Side-chain changes in a minibinder against a TolC family protein

The target is a bacterial TolC family protein, with this sequence: MSDVVEVQDTNVSNGDYPTGAFAQSLYRNNRKIRQDRADQIIESAQIHYKRECEDIALNIKQLQREQDNMLDLSPTDARSLVLASDFNAKEYTEKDIAIGVKIRNLQIKLDIAQKRYESLFGETLNL

The starting binder has this sequence: SDDDDEDEELIEEAEEILDEIDEVLEEIPEGQKELYELIAELPEIVNNEEEFEKNLANIKKKKKAIRKLQKKLDKLVEKFFKLAEKIAEEEDDD

Folding the sequences together gives this model.
């Protein structure tokens, strides 16, 4: 989209230049187009940074659910899992710890992203 | 003198928070060890329905307790940093 006014001054037939009303109309229209573009850019940036925060929060919730659901089975299903020849209590415990570390790292990232969003846009995110 | 008393009180509060952080940092690995022991016991008691189901419930409770400790740690760390910022601001005002 061009900042150049599309309407040109086509004729100055008596040595005069375009009327002031015509020039003012071109100026107002061009200024409005520039303001609309700036508003769109700001809105697009705000959506982008908001989505970053929302994606991190979603990942945290997914990891929390994964951590909660390990060995959260019916007694029959849990018995079958524990009787499997490849059952390893150490592996289950280490996976639980590793998920906890990932959640804490993401919580730090979310805090940073949230504070940046609030600083840039003056709006608090409820996640 | 009022400034000196407030600074000393803030520093004492910060030291108390650090002591609480140290306690939680000891409790988390202890809870993780207990979680391991509960899970490792499951094959040994798999044929005792009452004990097996009790341990499954205890595993679930222990996971929640560990997560609660981690949330407590995060809150204590945040509280400590907010207090540190307050101490720094009062030094600049002098």
């Amino acid at each position: 989209m061009s900042d150049v006014v599309e309407v040109q001054d086509t004729n100055v037939s008596n040595g005069d230049y375009p009327t002031g009303a015509f020039a003012q109309s071109l100026y107002r229209n061009n200024r409005k187009i520039r303001q609309d573009r700036a508003d769109q850019i700001i809105e697009s940036a705000q959506i982008h940074y908001k989505r970053e925060c929302e994606d991190i929060a979603l990942n945290i919730k997914q990891l929390q659910r994964e951590q909660d659901n390990m060995l959260d089975l019916s007694p029959t299903d849990a018995r079958s899992l524990v009787l499997a020849s490849d059952f390893n209590a150490k592996e289950y415990t280490e996976k639980d710890i590793a998920i906890g570390v990932k959640i804490r790292n993401l919580q730090i990232k979310l805090d940073i992203a949230q504070k940046r969003y609030e600083s840039l846009f003056g709006e608090t995110l409820n996640l | 003198s009022d400034d000196d008393d407030e600074d000393e009180e803030l520093i004492e509060e910060a030291e108390e928070i650090l002591d609480e952080i140290d306690e939680v940092l000891e409790e988390i690995p202890e809870g993780q060890k207990e979680l391991y022991e509960l899970i490792a016991e499951l094959p040994e008691i798999v044929n005792n329905e009452e004990e097996f189901e009790k341990n499954l419930a205890n595993i679930k409770k222990k996971k929640k307790a560990i997560r609660k400790l981690q949330k407590k740690l995060d809150k204590l760390v945040e509280k400590f940093f907010k207090l540190a910022e307050k101490i720094a601001e009062e030094e600049d005002d002098d």

Every structure and binding outcome described here is computed, and none is measured.

The first trial puts lysine in place of the binder's Gln32, on helix 1, and binding will likely be worse. Glutamine rests against the target's Ile97, whereas the variant has no reliable placement. A positive charge may be unwelcome beside that hydrocarbon side chain. The starting design remains the current lead.

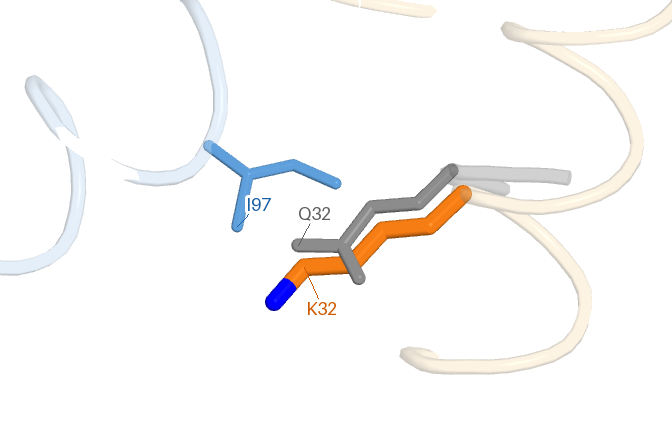
Lysine in place of Gln32 near the target's Ile97, with the old side chain gray, the new one orange and target residues blue. These views use one predicted model apiece and draw its polar contacts as dashes; a bond that most other predictions lack is treated as absent in the text.

When phenylalanine is introduced in place of Leu56, on the binder's helix 2, predicted binding is greatly weakened. Leucine lies against the target's Ala78. The variant cannot be placed with confidence, which suggests too little room for a rigid ring.

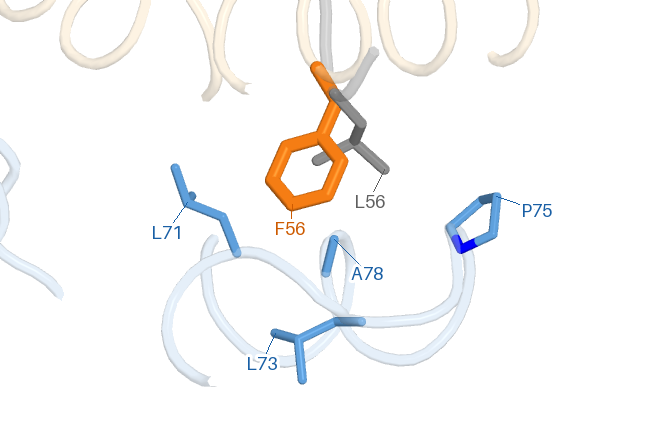
Phenylalanine in place of Leu56, with the target's Leu71, Leu73, Pro75 and Ala78.

The next trial, with lysine in place of Ile39, methionine in place of Pro43, aspartate in place of Phe52 and tryptophan in place of Leu56, is worth a look because it severely impairs predicted binding. The original residues cover a largely nonpolar stretch of the target: Leu71, Ala78, Arg79, Val82, Phe87 and Ala89. New charges and added bulk could each disrupt it, but no dependable complex emerges to tell them apart.

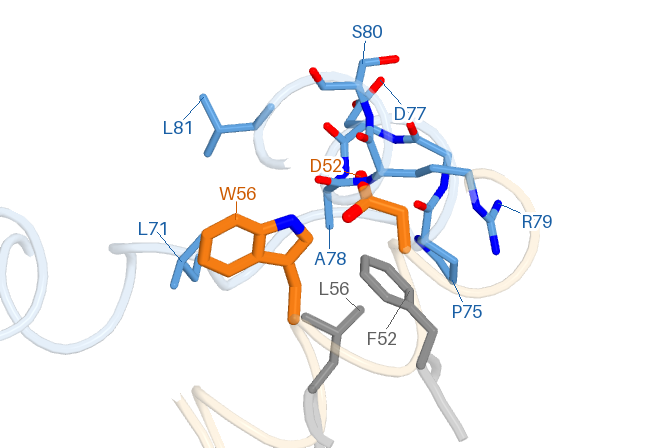
Aspartate in place of Phe52 and tryptophan in place of Leu56, overlaid on the earlier pose near the target's Leu71 and Pro75 through Leu81.

If the binder is given glutamine in place of Phe52 alone, it will likely bind far worse. The ring, on helix 2, spans the target's Ala78, Arg79 and Val82, and without it the binding arrangement becomes uncertain. A flexible amide is probably a poor substitute for that broad hydrophobic face.

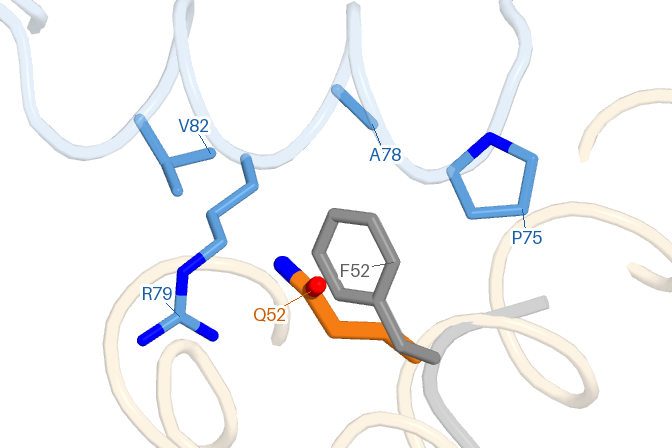
Glutamine in place of Phe52, with the target's Pro75, Ala78, Arg79 and Val82.

When the current lead receives valine in place of Leu35, lysine in place of Glu53, serine in place of Lys60 and threonine in place of Asp74, predicted binding is weakened. Originally Leu35 grazes the target's Asp96 and Glu53 leans on its Pro75, while Lys60 and Asp74 form salt bridges to its Asp72 and Arg104. Losing those charge pairs may matter, though the variant's placement is too doubtful to single out a cause.

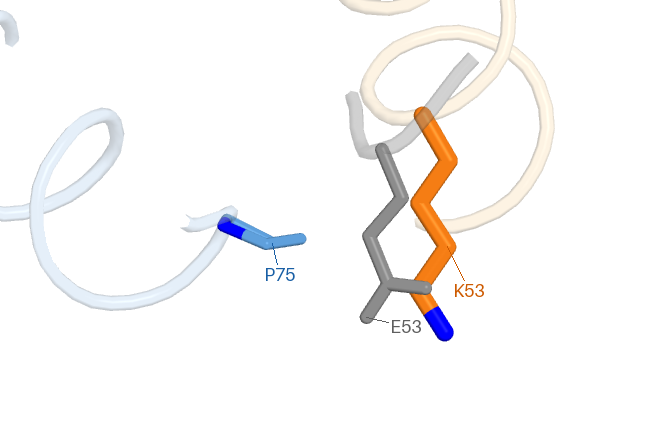
Lysine in place of Glu53, beside the target's Pro75.

Isoleucine in place of the binder's Leu73 is worth a look because it hardly moves predicted binding. Both isomers only brush the target's Arg104 from helix 2, so the position of the branch seems to matter little. Leucine stays.

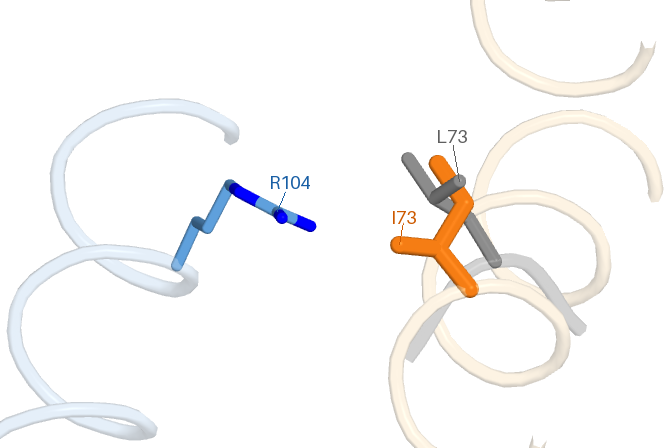
Isoleucine in place of Leu73, beside the target's Arg104.

If the binder instead has phenylalanine in place of Leu73, it will likely bind no differently. The ring also just reaches the target's Arg104, and the binder's Arg67 loses a hydrogen bond to the backbone of the target's Gln64 at no evident cost. Leucine again stays.

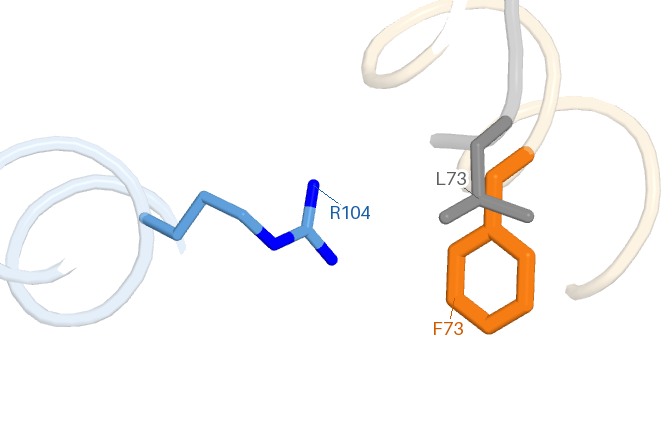
Phenylalanine in place of Leu73, beside the target's Arg104.

When lysine is introduced in place of Glu78, on the binder's helix 2, predicted binding is improved. Glutamate has no lasting partner, but lysine forms a salt bridge with the target's Asp111. The reversal plausibly turns repulsion between neighboring acids into attraction. This variant becomes the current lead.

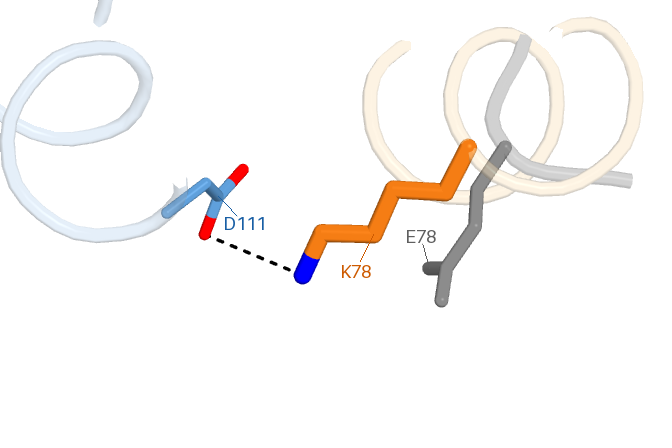
Lysine in place of Glu78, with the target's Asp111.

A trial with alanine in place of Asp22, lysine in place of both Gln32 and Glu41, and isoleucine in place of Val46 deserves a look because it sharply impairs predicted binding. Asp22 and Glu41 have no regular target partners. Val46, in the loop between the helices, touches the target's Arg79 and Leu83 and makes a backbone hydrogen bond to Arg79. The variant finds no convincing position. Lys32, already unfavorable alone, may account for part of the loss.

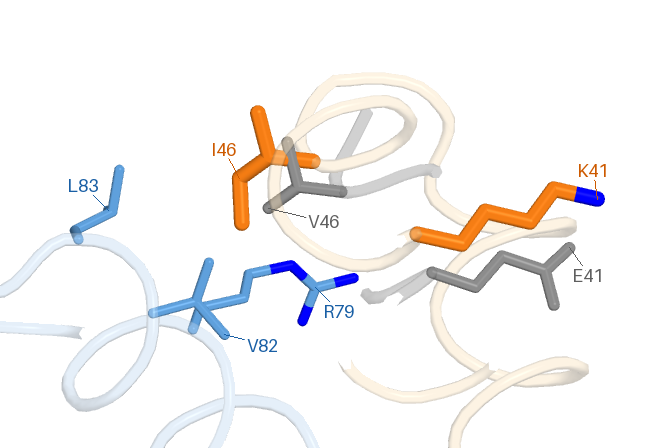
Isoleucine in place of Val46 and lysine in place of Glu41, with the target's Arg79, Val82 and Leu83.

If the binder is given threonine in place of Tyr36, it will likely bind much worse. Tyrosine reaches from helix 1 across the target's Ala89, Lys90 and Thr93. Threonine retains only Thr93, although it adds a hydrogen bond to it. On helix 2, the binder's Lys63 and Arg67 also lose hydrogen bonds to the target's backbone. The new bond apparently cannot repay the surface that the ring covers.

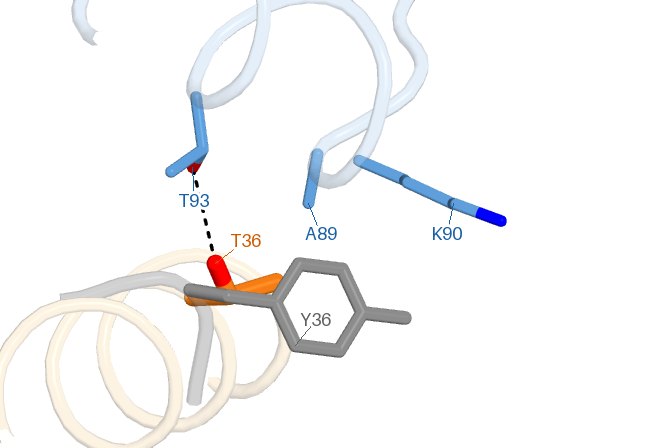
Threonine in place of Tyr36, with the target's Ala89, Lys90 and Thr93.

When the current lead takes glutamate in place of Ala40 and of Lys63, methionine in place of Gln70 and glycine in place of Asp74, predicted binding falls steeply. Ala40 and Gln70 make only glancing contacts, but Lys63 hydrogen bonds to the backbone of the target's Gln67 and Met70, and Asp74 pairs with its Arg104. The variant's pose is unresolved. Glutamate near the target's acidic residues and a helix-loosening glycine are both possible culprits.

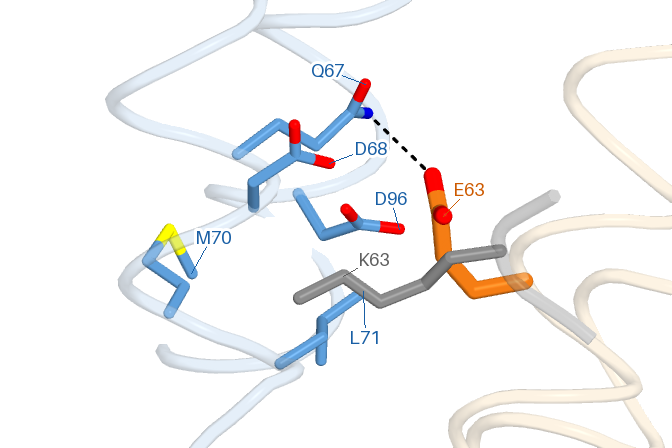
Glutamate in place of Lys63, with the target's Gln67, Asp68, Met70, Leu71 and Asp96.

Arginine in place of Lys86 is worth a look because it leaves predicted binding about where it is. Neither side chain, far along the binder's helix 2, keeps in contact with the target, and the charge is conserved. Lysine is retained.

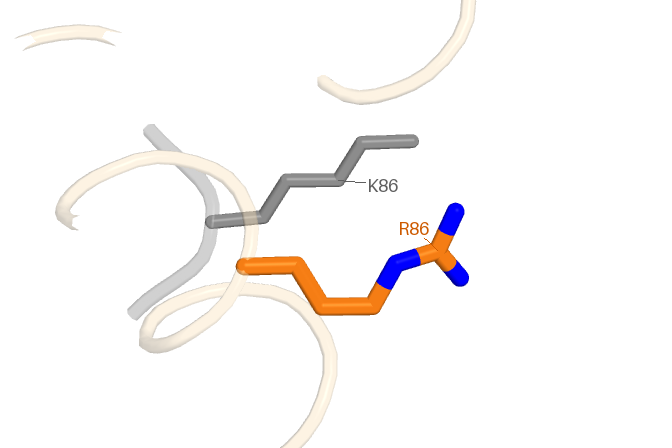
Arginine in place of Lys86, with no target residue near enough to draw.

If the binder is given glutamine in place of both Ile39 and Glu49, serine in place of Lys63 and histidine in place of Lys78, it will likely bind far worse. No trustworthy complex results. Glu49 only skims the target's Arg79, so other changes look more suspect: a polar group replaces the isoleucine lying against the target's Leu71 and Ala89, Lys63's hydrogen bonds are put at risk, and mostly neutral histidine is a poor partner for the target's Asp111.

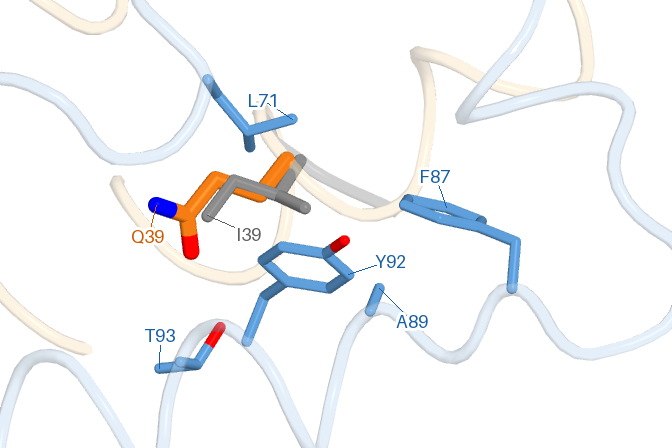
Glutamine in place of Ile39, overlaid on the earlier pose with the target's Leu71, Phe87, Ala89, Tyr92 and Thr93.

When tryptophan in place of Phe52, glutamine in place of both Glu53 and Arg67, and isoleucine in place of Leu73 are introduced together, predicted binding is greatly weakened. The variant has no settled position, and Ile73 was harmless alone. Tryptophan may overfill the space by the target's Ala78 and Val82. Glutamine, meanwhile, cannot reproduce Arg67's salt bridge to the target's Asp68, and may miss its hydrogen bonds to Gln64 and Gln67.

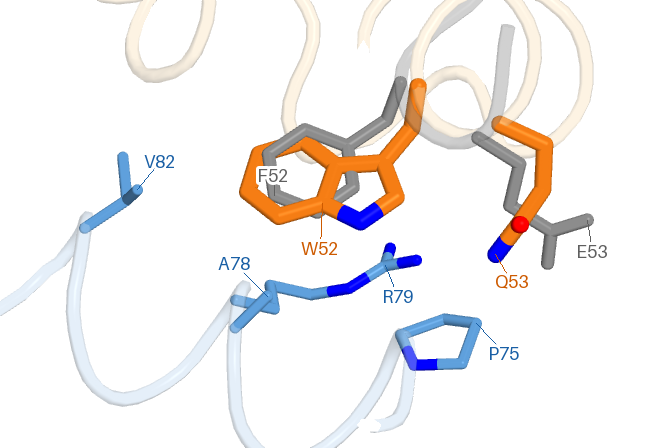
Tryptophan in place of Phe52 and glutamine in place of Glu53, overlaid on the earlier pose with the target's Pro75, Ala78, Arg79 and Val82.

Alanine in place of Lys63, on the binder's helix 2, is worth a look because it improves predicted binding. The hydrogen bonds to the target's backbone disappear, and the methyl group meets the target's Leu71. The binder's Ile59 also gains contact with Leu71 as Ile39 lets go of it, while Val46 reaches the target's Val82 and Leu56 its Pro75. Removing a long, charged side chain seems to let the nonpolar surfaces settle together. It also suggests that losing Lys63's bonds does not itself explain the earlier setbacks. This variant becomes the current lead.

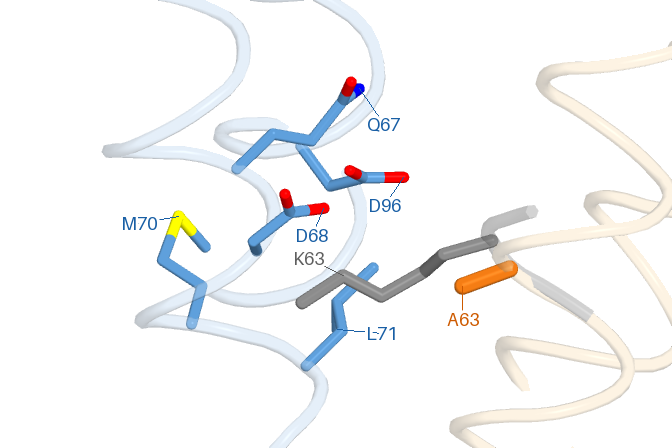
Alanine in place of Lys63, with the target's Gln67, Asp68, Met70, Leu71 and Asp96.

If the binder is given valine in place of Gln32, glutamine in place of Ile39, glycine in place of Ala40 and alanine in place of Arg67, it will likely bind much worse. Ile39 now sits against the target's Ala89 and Tyr92, where an amide may fit poorly. Glycine can destabilize helix 1, and alanine cannot make Arg67's side-chain bonds. With the variant's placement in doubt, the blame cannot be divided.

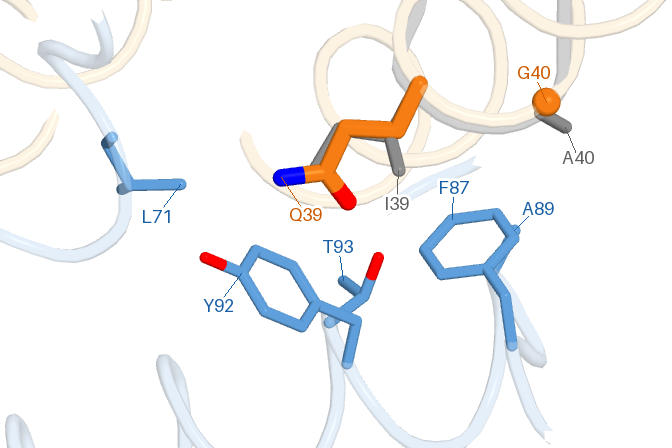
Glutamine in place of Ile39 and glycine in place of Ala40, overlaid on the earlier pose with the target's Leu71, Phe87, Ala89, Tyr92 and Thr93.

When phenylalanine is introduced in place of Leu35, on the binder's helix 1, predicted binding is weakened. Leucine just grazes the target's Leu71 and Asp96, whereas the ring presses on both and on Thr93. Yet on helix 2, the binder's Ile59 loses the target's Leu71, Lys60 its close fit against Asp72, and Arg67 its bond to the backbone of Gln64. The added bulk may gain contact locally by nudging the other helix away.

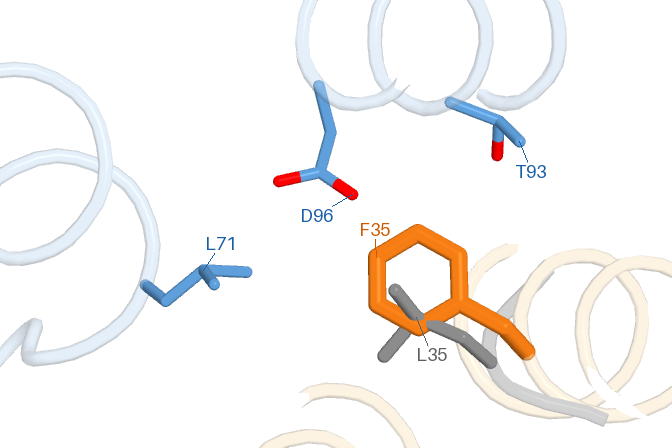
Phenylalanine in place of Leu35, with the target's Leu71, Thr93 and Asp96.

A trial with phenylalanine in place of Ile28, valine in place of Ile39, asparagine in place of Gln70 and threonine in place of Asp74 merits a look because it improves predicted binding. Valine keeps the contacts with the target's Ala89 and Tyr92. Whereas Gln70 only skims the target's Gly100, Asn70 lies against Arg104 and hydrogen bonds to it. Phe28, unlike the isoleucine, brushes Arg104. Asp74, by now resting on the target's Gln107, gives way to a threonine that lightly touches Arg104, Gln107 and Ile108.

Elsewhere, the binder's Leu35 gains the target's Thr93 and Val77 its Ile108, while Ile59 leaves Leu71 and Glu85 loses a salt bridge to the target's Lys115. A better fit around Arg104 is a plausible explanation, but no single mutation can be credited. All four pass into the current lead.

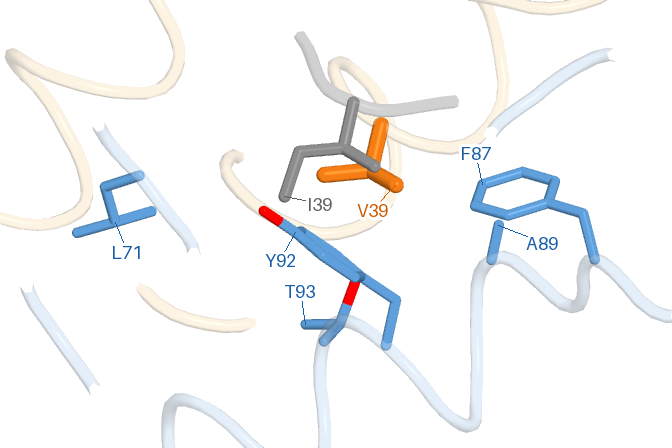
Valine in place of Ile39, with the target's Leu71, Phe87, Ala89, Tyr92 and Thr93.

If this binder is given phenylalanine in place of Leu35, it will likely bind no differently. The ring keeps leucine's contact with the target's Thr93 and adds Asp96, while the binder's Asn70 loses its snug fit against the target's Arg104. The smaller Val39, one helical turn away, may leave room for a ring that was costly before. Leucine stays.

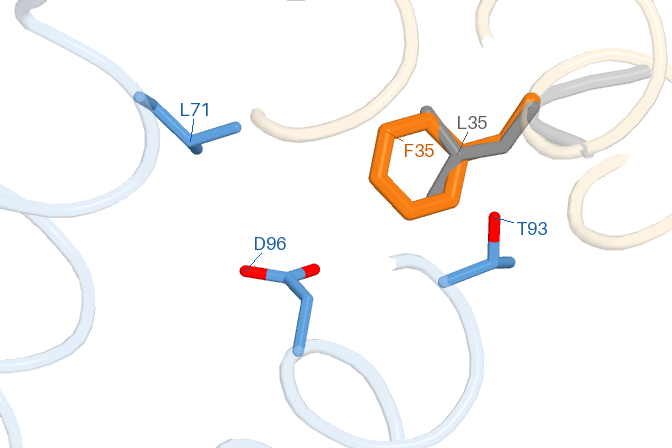
Phenylalanine in place of Leu35, near the target's Leu71, Thr93 and Asp96.

The best design overall carries Phe28, Val39, Ala63, Asn70, Thr74 and Lys78. It has a confidently modelled interface and is predicted to bind far better than the starting design. Its sequence is: SDDDDEDEELIEEAEEILDEIDEVLEEFPEGQKELYELVAELPEIVNNEEEFEKNLANIKKKAKAIRKLNKKLTKLVKKFFKLAEKIAEEEDDD

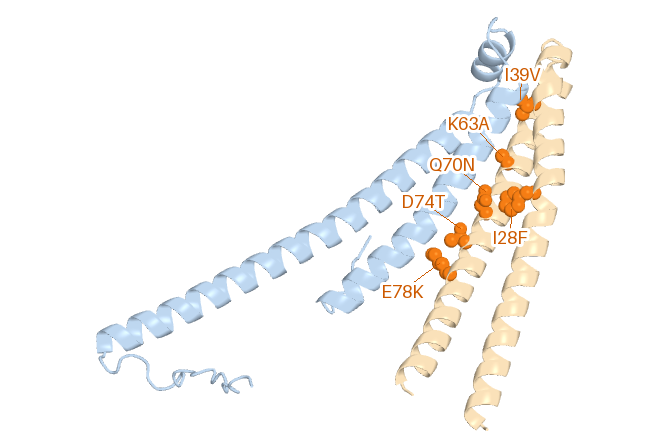
The whole final complex, with the target pale blue, the binder pale orange and the side chains that differ from the start as orange spheres.

Against this target, the predictions favor well-fitted hydrophobic side chains flanked by complementary charges. The clearest requirements are the binder's Tyr36, over the target's Ala89, Lys90 and Thr93, and Phe52, over its Ala78, Arg79 and Val82. Around them, the models favor leucine at binder position 56, a branched aliphatic residue at 39, uncharged glutamine at 32, and alanine at 63 facing the target's Leu71. The binder's Leu42, Pro43 and Val46 cover the target's Val82, Leu83 and Phe87, and Val77 and Phe81 cover its Ile108 and Ile112, though none is tested alone.

Among polar positions, the predictions favor lysine at 78, opposite the target's Asp111. The best design also keeps Lys60 and Arg67 paired with the target's Asp72 and Asp68, and offers Asn70 to its Arg104, with support that comes only from contacts and combined mutations. Binder positions 73 and 86 tolerate the similar residues tried. The changes to avoid, by these predictions, are smaller polar residues at 36 or 52, lysine at 32 and a ring at 56, while a ring at 35 brings no benefit even where it is tolerated.